The target is a bacterial protein annotated as containing a glycosyl hydrolase family 98 putative carbohydrate-binding module, and the binder is an antibody Fv.

Target sequence: MGVISKSWGSQSQIIGSGDGYVTLSGTTESYSSDVDLETNGYEGAHVTVEMDYDSSPTDEVNIKLYGSLDGSNYDDTPIWQMQGNHDVDPQQLSFVVKDLAHFRIGVVQTGSTDSHDVRAYCQPWRYNSA

Starting design: VH: QVQLKESGPGLVAPSQSLSITCTVSGFSLTRYAVHWVRQPPGKGLEWLGMMFKNGNTVYNSALKSRLSISKDNSKSQVFLKMNSLQTDDTAMYYCASAGKKSNLIFDYWGQGTSVTVSS VL: DIVMTQSPSSLAMSVGQKVTMNCKSSQSLVDDYDGENRLAWYQQKPGQSPKLLIYFASNRASGVPDRFIGSGSGTDFTLTISSVEAEDLADYFCQQALDFPATFGGGTKVEIK

Folding the sequences together gives this model.
């Protein structure tokens, strides 16, 4: 009986590029690139979202999770969501996604006058066969 | 000490362009937003637009087609350009910055620069 | 755009009198996130730039005397000068800070006699 271990896929930036941020504007939701857990048999992913908040913040960033069977047609309503805390600046949040074929995350401000900067990274994983 | 100072042309002919420079000190343009507000003689205040710390802009929709805001972070300068001036563009022009309360509440104001649009 | 309406447009008062001016917004200025009213008041003395007096409807900015009192909520706001002084000769503007574009009231001119 072998020990169950994990294989990690490549880490990728799913919001922003080149370690840069996306600047949020108004209440328009920004989406990550698709995370494909299906093609290479991944079981889950570690997602990290980093907020570099507006210098004059009056609202927060909501982070929303959307599933998809095909990487093109996503849920209308997020599976779940969480909210940042601009009193912790910069802020890093992490969560685990499991048992989806594809997903993306959405980020959106709770009000229209802040300009929060967001980036996100993802690293998928699967359990090895013993 | 936060300070803002506007510098502009004073007198401009109709149909020409206006260029105003706001020079800031006591804070970094890489961290704080800067706004432009004008006030016609004897009248109230009109918000023109703003630039966020990252260079993104929001303009008053009534004036958007004629406005451009830009900055040079290394020189601590923000620039307002307005095209196609008319006599009703005569006003005192201010730059202002928000403090920590809200991006739309203006803790700090420049002294203003007067612009007259006349033949 | 959120429309801000101030009244009266002007008034004249003797030193020591109570001054009351009103500001009405075309929609609620309550931010659903934290319940705060996104309203500011500015003072502009003759020949000077505006100066922030009140933020979030009722909070005095740093260095603002206690005689300046902001009140109200939702769509109806009041600035009160409890005992007016000669140096309070100015125009007073309300401004909503809830949404773009920032919009100002037409102002109330306070004269001292």
């Amino acid at each position: 009986m072998g020990v169950i271990s994990k294989s990690w896929g490549s880490q990728s930036q799913i919001i922003g590029s080149g370690d840069g941020y996306v600047t949020l504007s108004g209440t328009t939701e920004s989406y990550s690139s698709d995370v494909d857990l299906e093609t290479n048999g991944y079981e889950g992913a570690h997602v990290t979202v980093e907020m570099d908040y507006d210098s004059s913040p009056t609202d927060e960033v909501n982070i929303k999770l959307y599933g998809s069977l095909d990487g093109s047609n996503y849920d209308d309503t997020p599976i779940w969501q969480m909210q940042g805390n601009h009193d912790v600046d910069p802020q890093q949040l992490s969560f685990v996604v499991k048992d989806l074929a594809h997903f993306r995350i959405g980020v959106v401000q709770t009000g229209s006058t802040d300009s929060h900067d967001v980036r996100a990274y993802c690293q998928p994983w699967r359990y090895n066969s013993a | 000490q936060v300070q803002l100072k506007e510098s502009g042309p004073g007198l401009v002919a109709p149909s020409q362009s206006l260029s105003i420079t706001c020079t800031v000190s006591g804070f970094s343009l890489t961290r704080y937003a800067v706004h432009w507000v004008r006030q016609p003689p004897g009248k109230g205040l009109e918000w023109l637009g703003m630039m966020f710390k990252n260079g993104n802009t929001v303009y008053n929709s009534a004036l958007k087609s004629r406005l451009s805001i830009s900055k040079d972070n290394s020189k601590s300068q923000v620039f307002l350009k307005m095209n196609s001036l008319q006599t009703d563009d005569t006003a005192m022009y201010y730059c202002a910055s928000a403090g920590k309360k809200s991006n739309l509440i203006f803790d700090y104001w420049g002294q203003g620069t007067s612009v007259t649009v006349s033949s | 755009d959120i429309v801000m309406t101030q009244s009266p447009s002007s008034l004249a008062m003797s030193v020591g009198q109570k001054v009351t001016m009103n500001c009405k917004s075309s929609q609620s200025l309550v931010d659903d996130y934290d319940g705060e009213n996104r309203l500011a008041w500015y003072q502009q003395k003759p020949g000077q730039s505006p100066k922030l007096l009140i933020y979030f409807a009722s909070n005095r900015a740093s260095g603002v005397p206690d005689r300046f009192i902001g009140s109200g909520s939702g769509t109806d706001f009041t600035l009160t000068i409890s005992s007016v002084e000669a140096e309070d000769l100015a125009d007073y503007f309300c401004q909503q800070a809830l949404d773009f574009p920032a919009t100002f009231g037409g102002g109330t001119k306070v004269e001292i006699k």

Every structure and outcome here is computed, so the verdicts reflect no measured affinity. Residues are numbered sequentially along each chain, with binder residues marked VH or VL.

The starting design sits mainly on target loops rich in serine, threonine and acidic residues. VH R31, Y32, K53, G99 and N103 meet the target's D52–S56 stretch, while VH N54 and N56 rest on its T23. The target's S112–S115 loop lies against VH F52, N103 and L104 and VL D99 and F100. VL Y33 and R38 cover target T58–E60. Each candidate is compared with the parent sequence, the best design so far.

What happens with N to S at VH position 54, Y to R at VL position 33 and L to Y at VL position 98?

Prediction: The candidate ranks worse and has no reliable pose. In the parent, VH N54 hydrogen-bonds to target T23, VL Y33 lies across target T58–E60 and bonds to E60, and VL L98 grazes target S112 and T113. No change can be blamed individually.

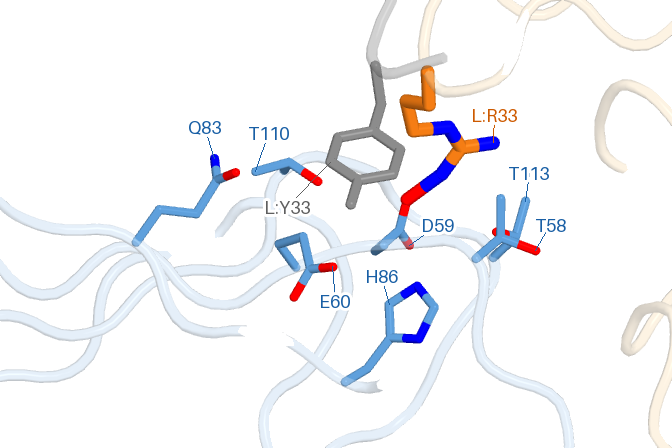
Y to R at VL position 33 near target T58–E60, with the old side chain gray, the new one orange and target residues blue. Only one of the repeated predictions is pictured each time, with dashes for its possible hydrogen bonds; the text goes by what most predictions agree on, which may be fewer bonds.

How does F to V at VH position 52, in CDR-H2, fare?

Prediction: Predicted binding is reduced. The phenylalanine rests against target D114 and S115. The variant's placement is uncertain, but valine probably cannot replace that broad, flat surface.

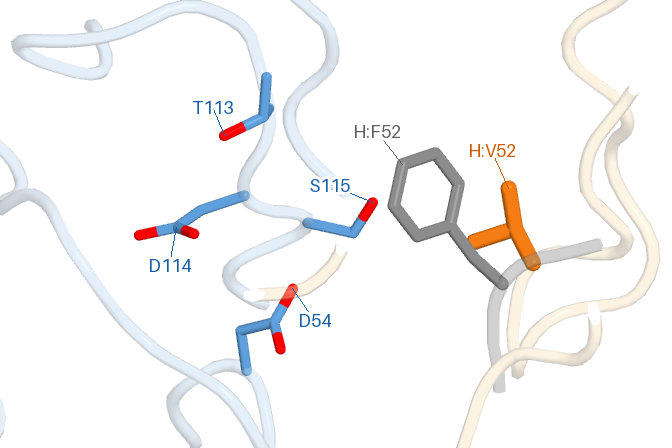
F to V at VH position 52 near target D114 and S115.

What about N to Y at VH position 103, in CDR-H3?

Prediction: It is disfavored by the calculation, with no dependable pose. Asparagine links two target loops by hydrogen-bonding to D54 and the T113 backbone. Tyrosine may be too bulky to do the same.

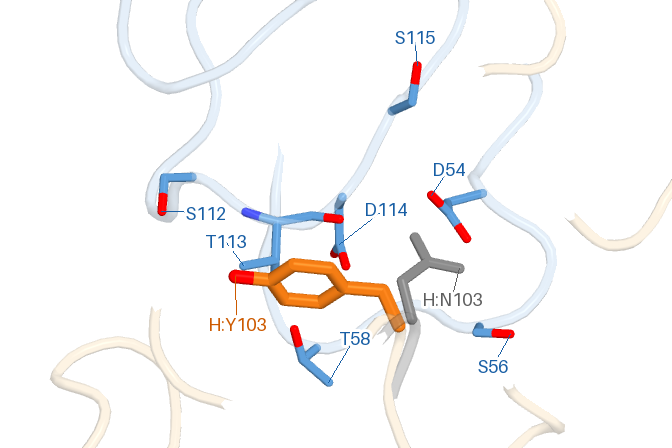
N to Y at VH position 103, overlaid on the parent's pose near target D54 and T113.

What follows from F to L at VH position 52, S to Y at VH position 102 and F to L at VL position 100?

Prediction: The combination underperforms in silico, and its pose is unresolved. It removes rings that lie on target D114 and S115 (VH F52) and T113 (VL F100), and adds bulk where VH S102 skims target S56 and T58. Any of these could matter.

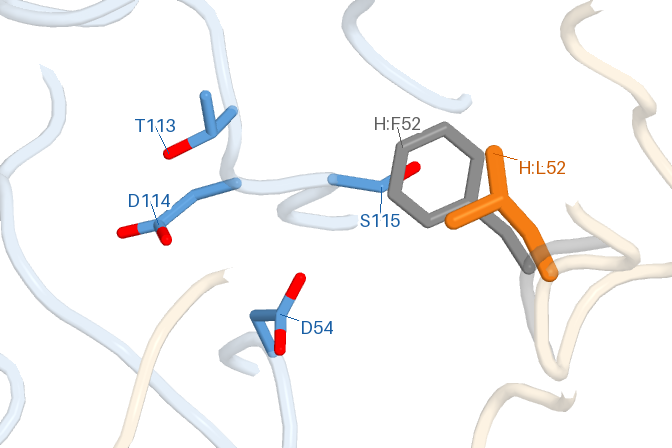
F to L at VH position 52, overlaid on the parent's pose near target D114 and S115.

How do A to G at VH position 33, S to A at VH position 102 and D to E at VL position 99 fare together?

Prediction: They are predicted to be deleterious, and no trustworthy pose emerges. VH A33 has no lasting target contact and VH S102 only a faint one, whereas VL D99 hydrogen-bonds to target S112. The longer glutamate is therefore a suspect, though unproven.

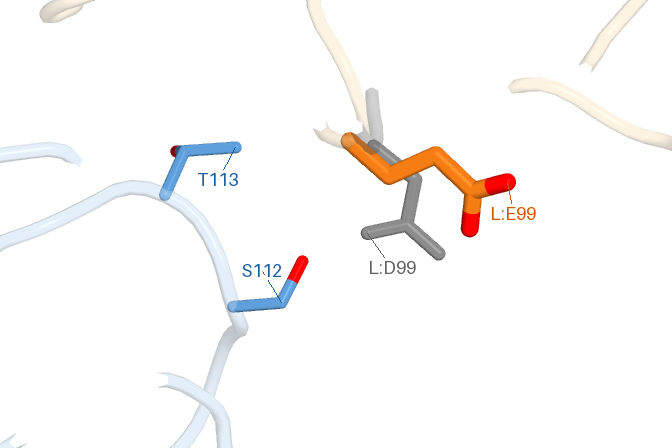
D to E at VL position 99 near target S112 and T113.

What does K to L at VH position 53, in CDR-H2, do?

Prediction: It ranks worse and cannot be placed with confidence. Lysine forms a salt bridge with target D52 and a hydrogen bond to the target's Y53 backbone. Leucine's hydrocarbon side chain can supply neither, which likely explains the result.

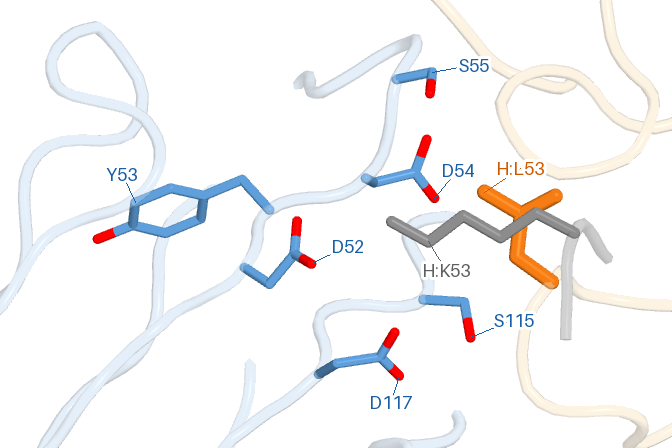
K to L at VH position 53, overlaid on the parent's pose near target D52 and Y53.

How does F to N at VL position 100, in CDR-L3, compare?

Prediction: The calculation disfavors it and leaves the pose in doubt. The parent's ring presses against target T113, and a small polar amide probably covers that threonine less well.

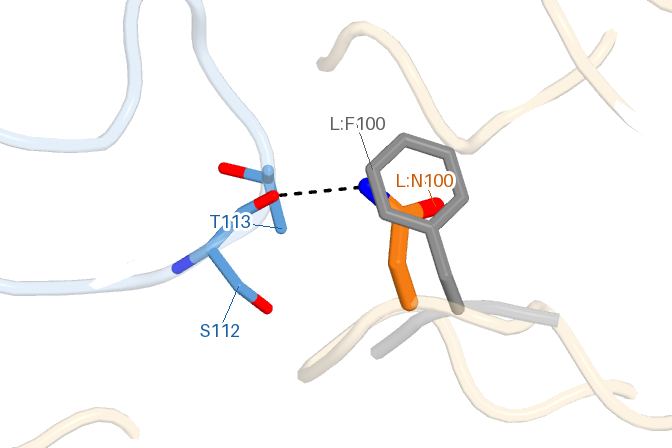
F to N at VL position 100 near target S112 and T113.

What about N to T at VH position 54, in CDR-H2?

Prediction: Predicted binding is reduced, with no settled pose. Asparagine both touches and hydrogen-bonds to target T23. Threonine, like the serine tried earlier, remains polar but may lack the amide's reach.

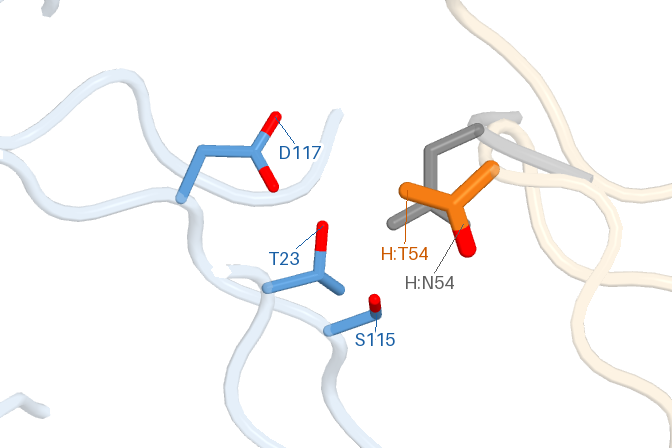
N to T at VH position 54 near target T23, S115 and D117.

What comes of R to N at position 31, F to S at position 52 and K to N at position 53, all in VH?

Prediction: The candidate ranks far worse and lacks a credible pose. VH R31 bonds to target S55 through its backbone, which asparagine could also do. Losing both the ring against target D114 and S115 and the charge facing D52 is a likelier cause, though the effects are not separated.

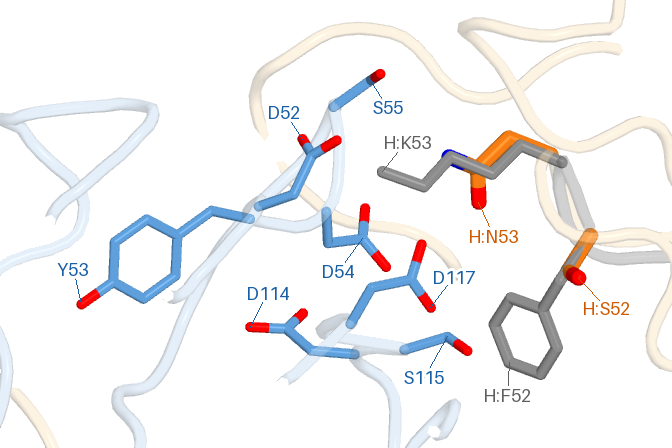
K to N at VH position 53 and F to S at VH position 52, overlaid on the parent's pose near target D52 and D114.

How does S to I at VH position 102, in CDR-H3, fare?

Prediction: It underperforms in silico, and its placement is unclear. Serine only brushes target S56 and T58, so contacts explain little. A branched hydrophobic side chain may suit this polar spot poorly.

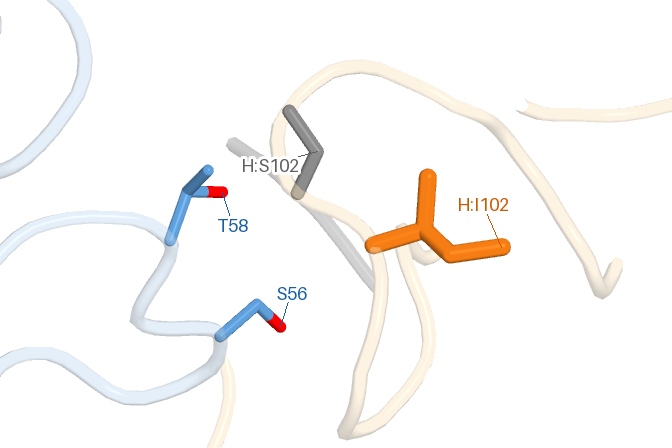
S to I at VH position 102 near target S56 and T58.

What happens with N to H at VH position 103?

Prediction: The change is predicted to be deleterious, with no firm pose. Histidine can hydrogen-bond, but like tyrosine it brings a ring. The spacing between target D54 and the T113 backbone seems to suit the compact amide better.

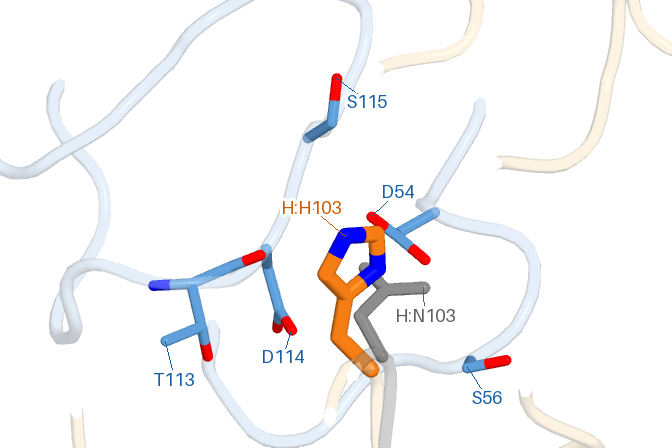
N to H at VH position 103 near target D54 and T113.

What does L to S at VL position 98, in CDR-L3, do?

Prediction: It ranks worse and yields no convincing pose. Leucine makes only glancing contact with target S112 and T113, so the contacts do not explain the loss.

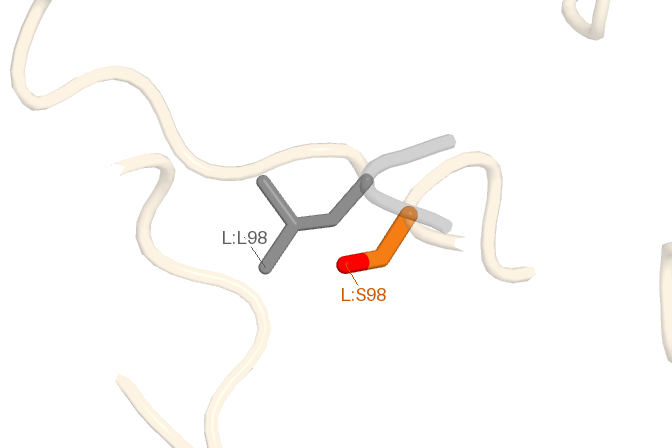
L to S at VL position 98, with no target residue close enough to draw.

How does R to Q at VH position 31, in CDR-H1, compare?

Prediction: It is strongly favored by the calculation and becomes the parent sequence. The backbone hydrogen bond to target S55 fades to a light touch. VH Y32 also eases off S55, and VL R38 loses its bond to the target's T58 backbone. Meanwhile VH K53 settles against S55, and VH N54 gains a bond to the target's S115 backbone and contact with D117. The benefit thus seems indirect, perhaps from a shift that seats CDR-H2 better.

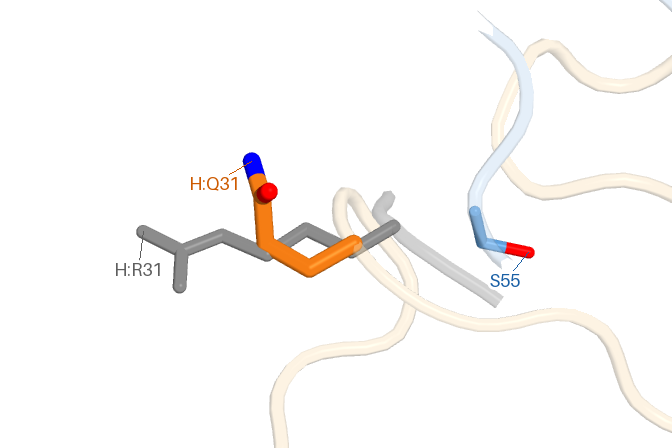
R to Q at VH position 31 near target S55.

What about A to P at VH position 98, in CDR-H3?

Prediction: Predicted binding is improved, and the change is carried forward. Both residues just graze target S56, so contacts do not account for the gain. Proline restricts the backbone and may steady the loop.

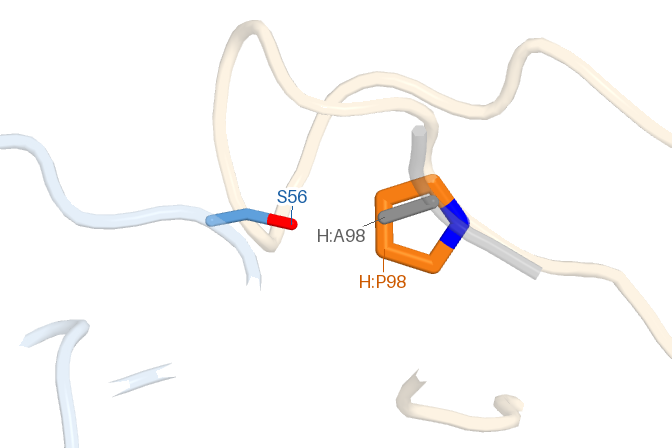
A to P at VH position 98 near target S56.

What follows from Y to N at VH position 32, S to G at VH position 102 and R to K at VL position 38?

Prediction: The candidate outperforms its parent in silico, and all three changes are kept. VH position 32 still skims target S55, and VH position 102 still skims S56 and T58. VL K38 touches target T58 more lightly than arginine did, and VL Y33 loses its bond to target E60. These contacts do not explain the gain, and no single change can take credit.

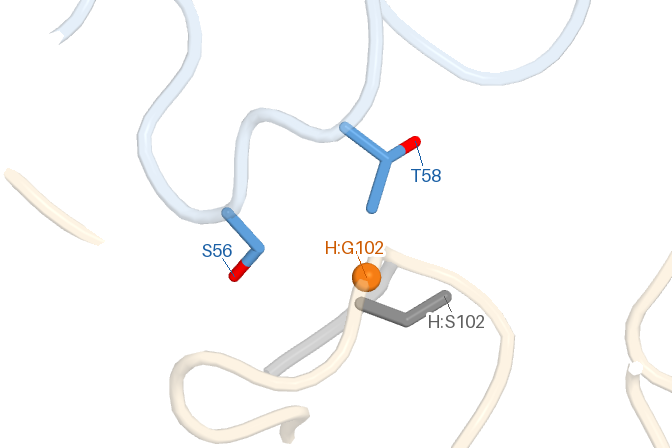
S to G at VH position 102 near target S56 and T58.

How do K to R at VH position 53, L to N at VL position 98 and D to E at VL position 99 fare together?

Prediction: They are strongly disfavored by the calculation. VH R53 keeps the target D52 salt bridge and Y53 backbone bond, and adds a bridge to D117 and a bond to the D52 backbone, but no longer rests on S55. VL E99 loses the bond to target S112 and merely brushes T113. VL position 98 stays marginal, while VL Y33 gains contact with target G111. An extra salt bridge does not guarantee a better design.

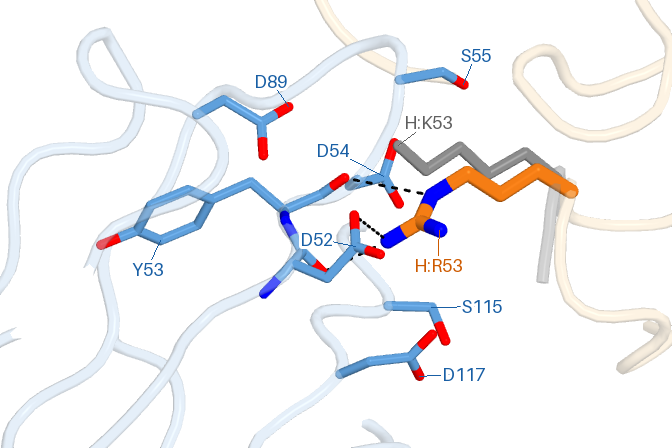
K to R at VH position 53 near target D52, S55 and D117.

What does L to N at VL position 98 do alone?

Prediction: Predicted binding is essentially unchanged, and the parent stays. Either residue only grazes target S112 and T113. The preceding loss therefore probably involves VH R53, VL E99 or the changes acting in combination.

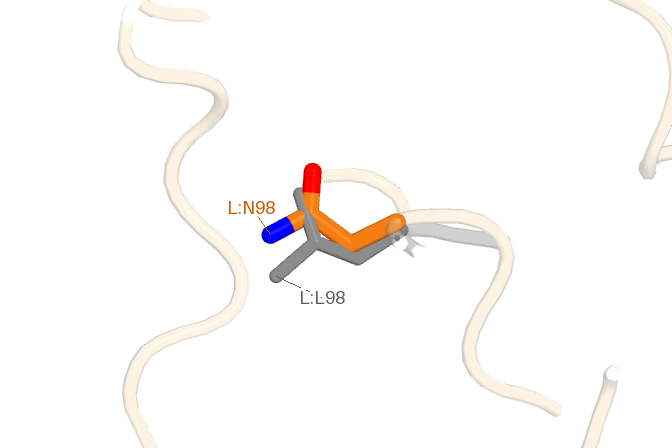
L to N at VL position 98, with no target residue close enough to draw.

The best design carries VH Q31, N32, P98 and G102 and VL K38. It ranks far better than the start, and its modelled interface is confident.

Final design: VH: QVQLKESGPGLVAPSQSLSITCTVSGFSLTQNAVHWVRQPPGKGLEWLGMMFKNGNTVYNSALKSRLSISKDNSKSQVFLKMNSLQTDDTAMYYCASPGKKGNLIFDYWGQGTSVTVSS VL: DIVMTQSPSSLAMSVGQKVTMNCKSSQSLVDDYDGENKLAWYQQKPGQSPKLLIYFASNRASGVPDRFIGSGSGTDFTLTISSVEAEDLADYFCQQALDFPATFGGGTKVEIK

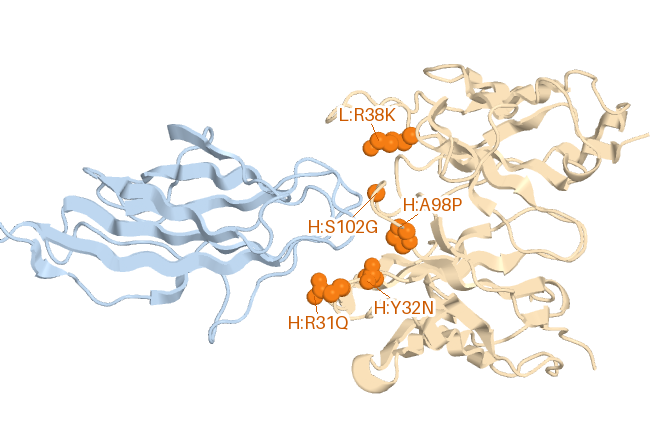
The final complex, with the target pale blue, the binder pale orange and side chains that differ from the start as orange spheres.

For this target, the predictions favor precisely sized polar groups flanked by aromatic rings. VH K53 supplies a positive charge to target D52. VH N103 links target D54 to the T113 backbone, and in the final model VH N54 bonds to target S115 and D117, with VH N56 reaching S25 and S115. VL D99 offers a short acid to target S112. Phenylalanines at VH 52 and VL 100, together with VH L104, cover the target's T113–S115 loop, while VL Y33 lies on T58, E60 and T110.

At the margins, the predictions favor glutamine at VH 31 and proline at VH 98, with support for VH N32, VH G102 and VL K38 only as a set. They argue against replacing either phenylalanine with something smaller, removing the charge at VH 53, placing a ring at VH 103, and using threonine at VH 54, isoleucine at VH 102 or serine at VL 98. Lengthening VH K53 or VL D99 also looks risky, although neither was tested alone.